Changing a minibinder against 5-formyltetrahydrofolate cyclo-ligase

The target is 5-formyltetrahydrofolate cyclo-ligase from Gammaproteobacteria.

Target sequence: MTSRRPIRQSIRQARNALSPQEQNQAAEDLVLQCANDPYIQNAKSIAIYLSVDGEINTSLLIKWCWQQGKSVSLPVIHPFSKGHLLFLQYNQDTPLILNRYQIPEPKLDKTQVVPVNDLDIIITPLVAFDQTGNRLGMGGGYYDRTLVNWHHSQTGPMPIGIAHTCQQVELLPSESWDVPLPKIITPNRIWQW

Starting binder sequence: MIIQLPEEMAVLLFDKLLKAYSKDDDKYLHIEIIKNGGYSVSFSGFKFYKDEKGNLYLEALDLSEEKIKELEEIMKEVKEYYEKFYQ

A model of the two together, with the target as the first chain:
């Protein structure tokens, strides 16, 4: 597996081939794994994306976070900086609107904006990862630029990836546009580097 | 005033201004789509936008003297942080 494009395509196909029952079980098992992670246990403010394209369903994790009294924020594309994210607090009654890509996102209420440095954890999407901690993202670099403080000084929110078990590959090339992740959680394992 | 900013500095400044003025009367951001798919976004008398060349600006017109002083203090903090971590 030396080319990244076939890897991305193969993983997306495998992820989208999971049955509804497999997706539900993976989502439940993901919550159990996250509940056992000390960083997630201690976090008070967590950013979590809404799943698309066969990604592991995050709705149960979000509900679990609310039940634990944690503040949850949703990422949206920053309005004037295409490579950055803005984070809006997400509650059960937060109105969602469809953006131009037909993806639900919160209405841009400035009283609900959470500065990046007020987050404890940013749950970070990925397409593939390997046993050495390399990862392949969707492209665009949205999370990479937002997480610059973690890379420079290990301040600001800790990035933690989540993925289906089928998103693990044998080896990815070490060159990557994407921010390296200290931790990735799958339904069956917490990966830490 | 109209100030051209490095993009990362503008993002930091935007976040700090949102926090500082989060309790103003108008709680929503005002967004206009500009040519070539970019956005301008405004709130509380501040407007962030890119021109056609991709240069990023903060426009802050008709602010009170008190609000200008607050902006200058916040900009100083952001500039010091930016120089420490991005240069």
């Amino acid at each position: 597996m030396t080319s990244r494009r076939p890897i991305r395509q193969s993983i997306r196909q495998a992820r989208n081939a999971l049955s509804p029952q497999e997706q539900n079980q993976a989502a439940e098992d993901l919550v159990l794994q996250c509940a056992n992670d000390p960083y997630i246990q201690n976090a008070k403010s967590i950013a979590i994306y809404l799943s698309v394209d066969g990604e592991i369903n995050t709705s149960l994790l979000i509900k679990w976070c609310w039940q634990q009294g944690k503040s949850v924020s949703l990422p949206v594309i920053h309005p004037f900086s295409k490579g950055h994210l803005l984070f809006l607090q997400y509650n059960q009654d937060t109105p969602l609107i469809l953006n131009r890509y037909q993806i639900p996102e919160p209405k841009l209420d400035k009283t609900q904006v959470v500065p990046v440095n007020d987050l404890d954890i940013i749950i970070t999407p990925l397409v593939a990862f390997d046993q050495t901690g390399n990862r392949l993202g969707m492209g665009g670099g949205y999370y990479d630029r937002t997480l610059v403080n973690w890379h420079h000084s290990q301040t600001g929110p800790m990035p933690i990836g989540i993925a289906h078990t089928c998103q693990q590959v044998e080896l990815l090339p070490s060159e990557s546009w994407d921010v390296p992740l200290p931790k990735i959680i799958t339904p069956n394992r917490i990966w830490q580097w | 005033m109209i100030i051209q900013l490095p993009e990362e500095m503008a993002v930091l400044l935007f976040d700090k201004l949102l926090k500082a003025y989060s309790k103003d009367d108008d709680k929503y951001l005002h967004i206009e789509i500009i040519k070539n798919g970019g956005y301008s976004v405004s709130f509380s008398g501040f407007k962030f936008y890119k021109d056609e060349k991709g240069n990023l600006y903060l426009e802050a017109l008709d602010l009170s003297e008190e609000k200008i002083k607050e902006l200058e203090e916040i900009m100083k903090e952001v500039k010091e942080y930016y120089e420490k971590f991005y240069q």

All structures and binding outcomes here are computational predictions, and none has been measured.

1. Q: What happens when the starting binder takes K19Y and Y86G? A: The pair is predicted to be damaging. Binder K19, in the first helix, forms a salt bridge with target D118, while binder Y86, near the chain's end, rests against target V148. Tyrosine cannot supply the charge and glycine has no side chain to pack, so either loss could matter. The mutant cannot be placed reliably on the target, and the starting design remains the incumbent.

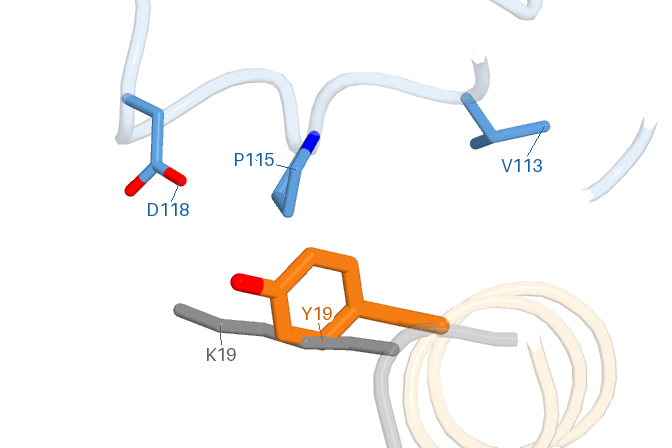
K19Y near target V113, P115 and D118, with the old side chain gray, the new one orange and target residues blue. Here and below, any dashes link polar atoms that lie close in one sampled model; a bond that most other predictions lack is treated as absent in the text.

2. Q: How does the binder respond to I31F with F85M? A: These changes are predicted to be damaging. Binder I31, on a strand, only grazes target P79 and L108, and binder F85, in the second helix, only brushes target H152 and S153. The mutant has no dependable docked structure, which such faint contacts do not explain. Neither change is kept.

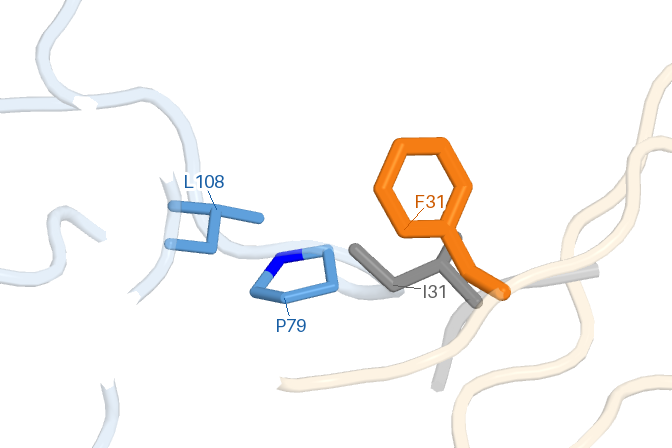
I31F beside target P79 and L108.

3. Q: What do E8Q and Y39K do? A: They are predicted to be tolerated, with little difference from the incumbent. In the binder's first helix, position 8 trades a salt bridge with target R145 for a hydrogen bond to target H84, suggesting that a neutral polar group can serve here. Strand position 39 stays at the fringe of target P79 as either tyrosine or lysine. The incumbent stands.

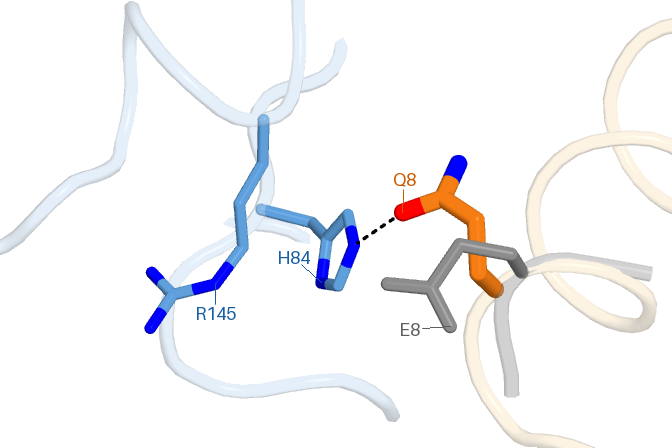
E8Q with target H84 and R145.

4. Q: What comes of D15E and L18A, both in the binder's first helix? A: Together they are predicted to be advantageous. Binder D15 hardly reaches target H78 and L86, whereas the longer E15 packs against target P115 and hydrogen-bonds to the backbone of V116. Binder A18 keeps the leucine's contact with target V113 but gives up K110, and binder Y81 gains a hydrogen bond to target N117. Glutamate's extra reach may be what helps, though the two changes are not tested separately. Both enter the new incumbent.

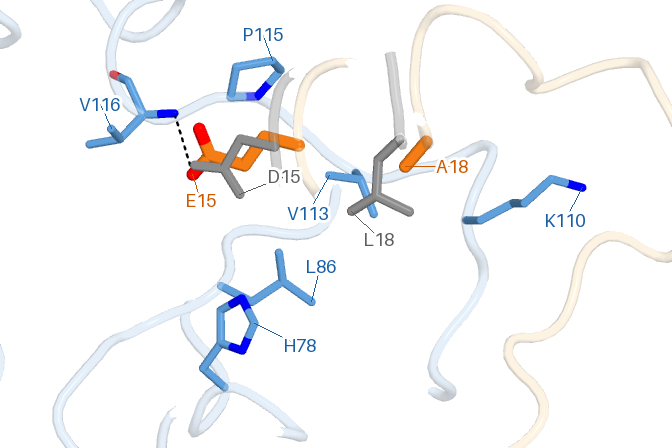
L18A and D15E among target H78, L86, K110, V113, P115 and V116.

5. Q: How does the new incumbent fare with E15M and S22Y? A: The prediction is that they are severely damaging, and no trustworthy complex emerges. Methionine cannot reproduce the hydrogen bond from binder E15 to the backbone of target V116. Binder S22, in the loop after the first helix, sits against target T111, where a tyrosine ring might be too bulky. Both changes are dropped.

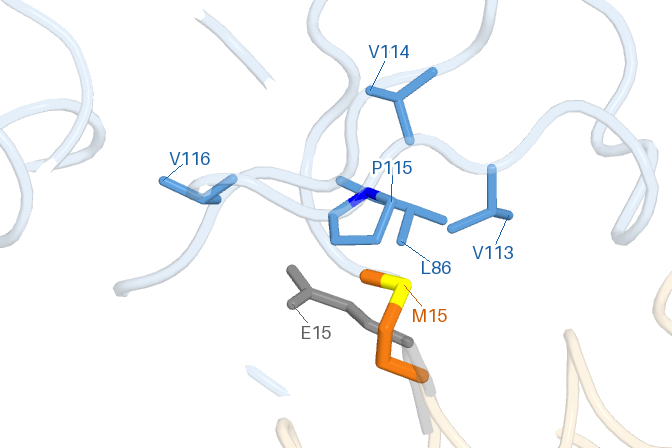
E15M near target L86, V113, V114, P115 and V116.

6. Q: What is the effect of K27R with F43Y? A: This mutant is predicted to be tolerated. In the binder's loop, R27 does what lysine does: it packs against target D109, forms a salt bridge with it and shares a backbone hydrogen bond with target K110. Binder Y43, on a strand, lies against target K110 as phenylalanine does. Elsewhere, binder E8 loses its bonds to target H84 and R145, while binder Y81 and Y86 pick up target N149 and V148, respectively. With no net gain, the incumbent stays.

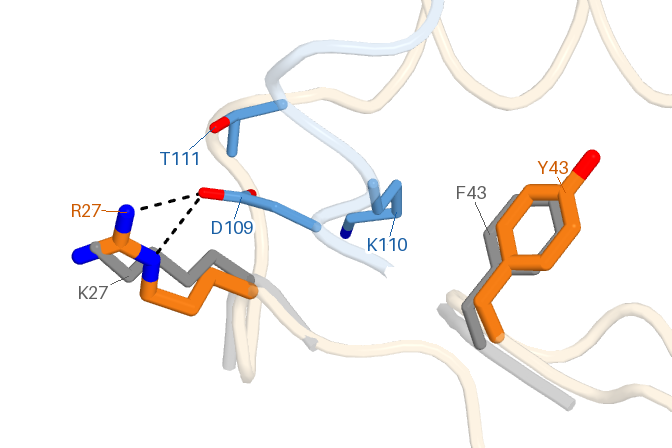
K27R and F43Y with target D109, K110 and T111.

7. Q: What if the binder carries E7Y and L29W? A: The combination is predicted to be severely damaging, leaving the binding arrangement unresolved. Binder E7, early in the first helix, hydrogen-bonds to target S81. Binder loop residue L29 pairs its backbone with target L108 and packs against L108 and K110. Tryptophan could crowd this close fit, but disturbing the S81 bond may also contribute. Neither change goes forward.

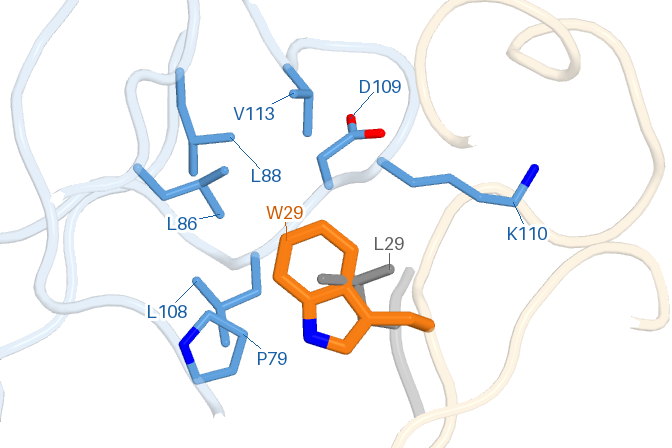
L29W amid target P79, L86, L88, L108, D109, K110 and V113.

8. Q: Where do K27F and Y86Q leave the design? A: They are predicted to be severely damaging and are discarded. Phenylalanine removes the positive charge that binder K27 offers target D109, while binder Y86 has only a glancing contact with target R145 in this incumbent. The lost salt bridge is a plausible cause, but the mutant docks too uncertainly to show this.

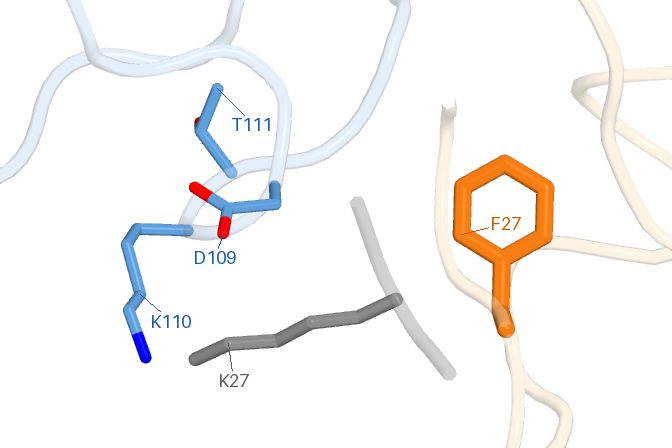
K27F beside target D109, K110 and T111.

9. Q: What follows from Y39V and K50R, on neighbouring binder strands? A: The pair is predicted to be advantageous. Binder K50 scarcely meets target F80, but R50 hydrogen-bonds to its backbone, a role suited to arginine's long reach and several donor groups. Binder V39 remains peripheral, near target P79 and F80, and binder E7 stops packing against target S81. The new bond is a reasonable explanation, although valine may share the credit. This mutant becomes the incumbent.

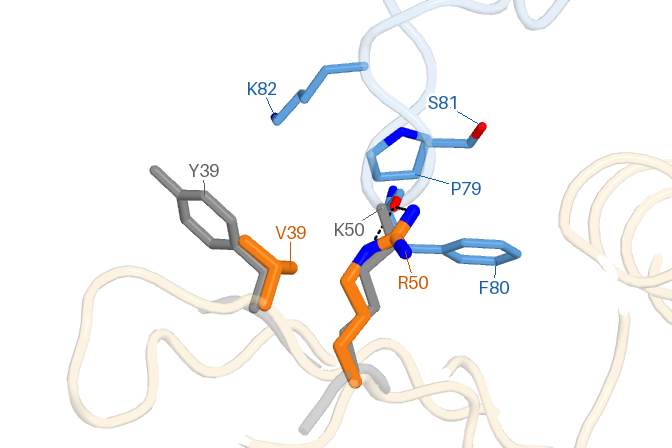
Y39V and K50R near target P79, F80, S81 and K82.

10. Q: How do K27E and L56M compare with that incumbent? A: Their effect is predicted to be severely damaging. Binder E27 still hydrogen-bonds to target K110 but loses both the packing and the salt bridge with D109, and binder L29 loses its backbone bond to target L108. On the binder's fifth strand, M56 packs against target F80 just as leucine does. This points toward the charge reversal loosening the loop. The incumbent is retained.

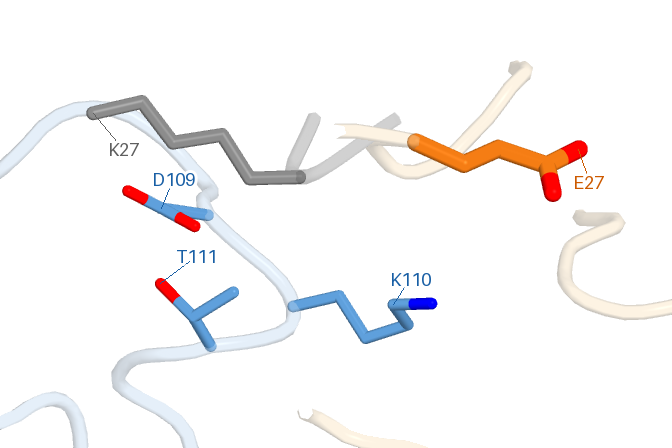
K27E with target D109, K110 and T111.

11. Q: What results from F14Y with Y86H? A: A severely damaging outcome is predicted, with no credible placement of the binder. From the first helix, binder F14 nestles against target H78, F80 and L86, and a hydroxyl may fit poorly in that largely nonpolar spot. Binder Y86 only skims target N149 here. Still, all the mutants replacing Y86 dock uncertainly, so it may matter in a way its contacts do not reveal. Both changes are set aside.

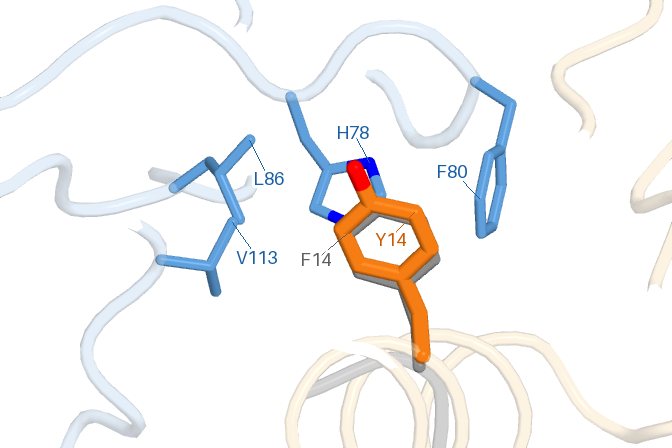
F14Y among target H78, F80, L86 and V113.

12. Q: And what about F14S with K27D? A: This pair is predicted to be damaging. Binder S14 hydrogen-bonds to target H78 and still touches F80, but no longer reaches L86. Binder D27 keeps the backbone bond to target K110 while losing D109. K110 also exchanges a hydrogen bond with binder D26 for one with binder S44. The new polar contacts apparently cannot make up for the missing ring and positive charge, and the incumbent holds.

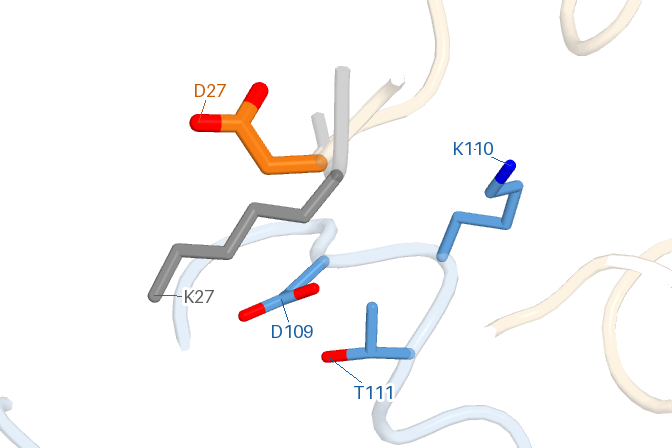
K27D next to target D109, K110 and T111.

13. Q: What happens with E7P and K27E? A: These are predicted to be severely damaging. Binder P7 cannot make glutamate's hydrogen bond to target S81, and binder E8, A10 and F14 lose packing on target H84, F80 and H78, respectively. Binder E27 keeps its backbone bond to target K110 but sets a negative charge beside target D109, while binder R50 approaches the likewise positive target K82. Repulsion and a displaced helix may both contribute, despite a new bond from binder S44 to target K110. Neither change is adopted.

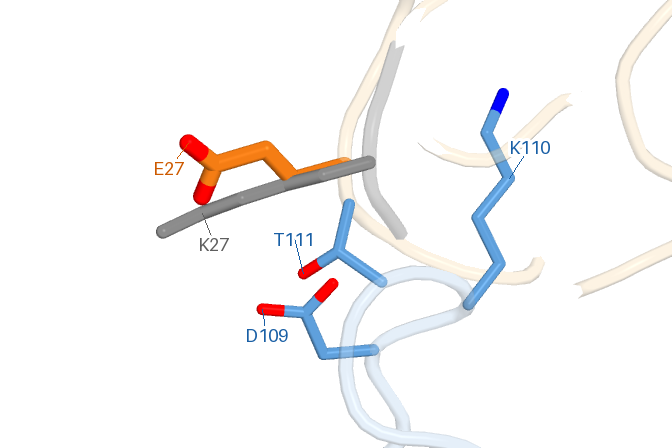
K27E alongside target D109, K110 and T111.

14. Q: How does Y21P behave together with K27R? A: The mutant is predicted to be tolerated. Binder Y21, at the end of the first helix, only grazes target K110, and proline makes no lasting contact. Binder S22 and D26 lose their contacts with target T111 and K110, respectively. Binder R27 again preserves the D109 salt bridge and K110 backbone bond on the target, which may be why those losses cost so little. The incumbent is unchanged.

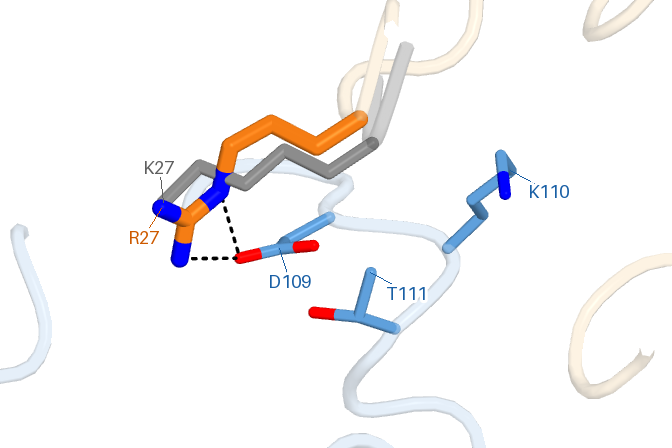
K27R near target D109, K110 and T111.

15. Q: What does E8Q do in company with E15Y? A: The two are predicted to be damaging and are not kept. Binder Q8 lets go of target H84. Binder Y15 packs against target V113 as well as P115, but binder A18 loses V113 and binder V11 loses target H78 and H84. Small packing gains by binder E7 and I31 do not appear to compensate. Since E8Q is tolerated in mutant 3, albeit in a different background, the bulky tyrosine shifting the helix is the likelier cause.

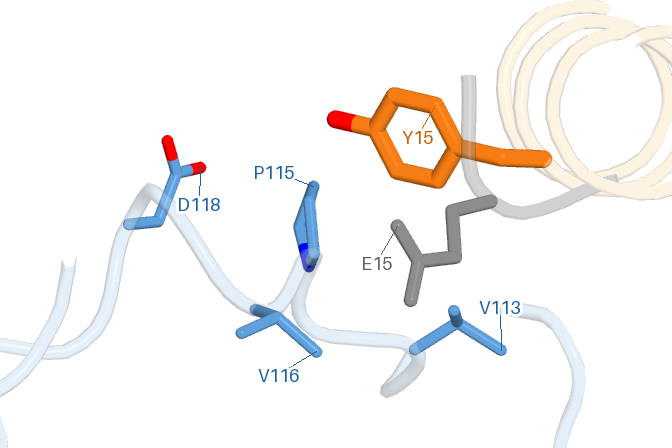
E15Y with target V113, P115, V116 and D118.

16. Q: What is the outcome of K16Q and D26G? A: They are predicted to be advantageous. In the binder's first helix, K16 has no stable target contact, and Q16 only brushes target P115. Binder G26 keeps the backbone hydrogen bond to target K110, and binder S22 gains one to the same residue. Glycine's flexibility may let the loop settle around K110, though its effect cannot be separated from that of K16Q. Both changes join the incumbent.

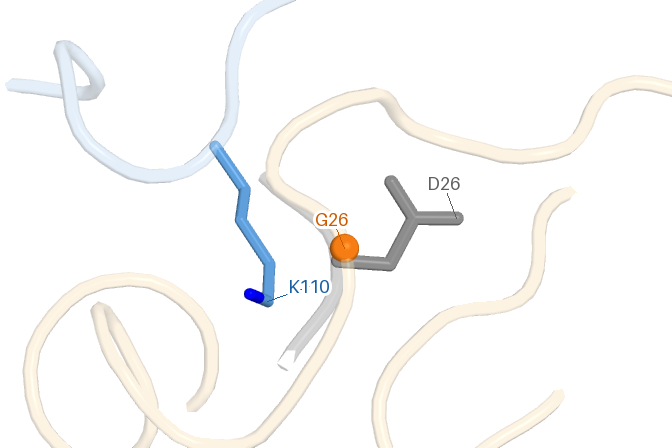
D26G beside target K110.

This last incumbent is the best design overall, carrying D15E, K16Q, L18A, D26G, Y39V and K50R. It is predicted to be strongly advantageous relative to the start, and its interface is modelled with confidence.

Final binder sequence: MIIQLPEEMAVLLFEQLAKAYSKDDGKYLHIEIIKNGGVSVSFSGFKFYRDEKGNLYLEALDLSEEKIKELEEIMKEVKEYYEKFYQ

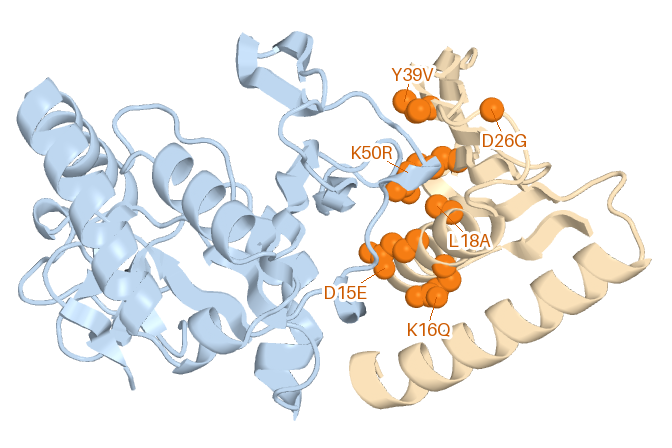
The final complex, with the target pale blue, the binder pale orange and side chains that differ from the start as orange spheres.

What this target wants, according to the predictions, begins with nonpolar cover for its H78–L86 stretch. Binder A10, F14, V41, F48 and L56 gather around target F80, with F14 also reaching H78 and L86, and V11 meeting H78 and H84. The favored designs keep phenylalanine at 14 and add polar bonds at the rim, from binder E7 to target S81 and from binder R50 to the F80 backbone.

At target L108–K110, the predictions favor a binder loop that pairs backbone to backbone through positions 27 and 29, with lysine or arginine at 27 facing D109 and leucine at 29. In the best design, binder Y21, S22 and G26 hydrogen-bond to target K110 through their backbones, and D25 adds a salt bridge. Along target V113–D118, the preferred binder offers a small A18 against V113, E15 for the V116 backbone, Y81 for N117 and a positive K19 for D118.

The predictions disfavor an acidic or aromatic residue at binder position 27, methionine or tyrosine at 15, and serine or tyrosine at 14. They also suggest caution over adding bulk at 22 or 29 and replacing E7 or Y86. Because every mutant carries two changes, these preferences are inferences, best supported where a pattern recurs, as with the positive charge at 27.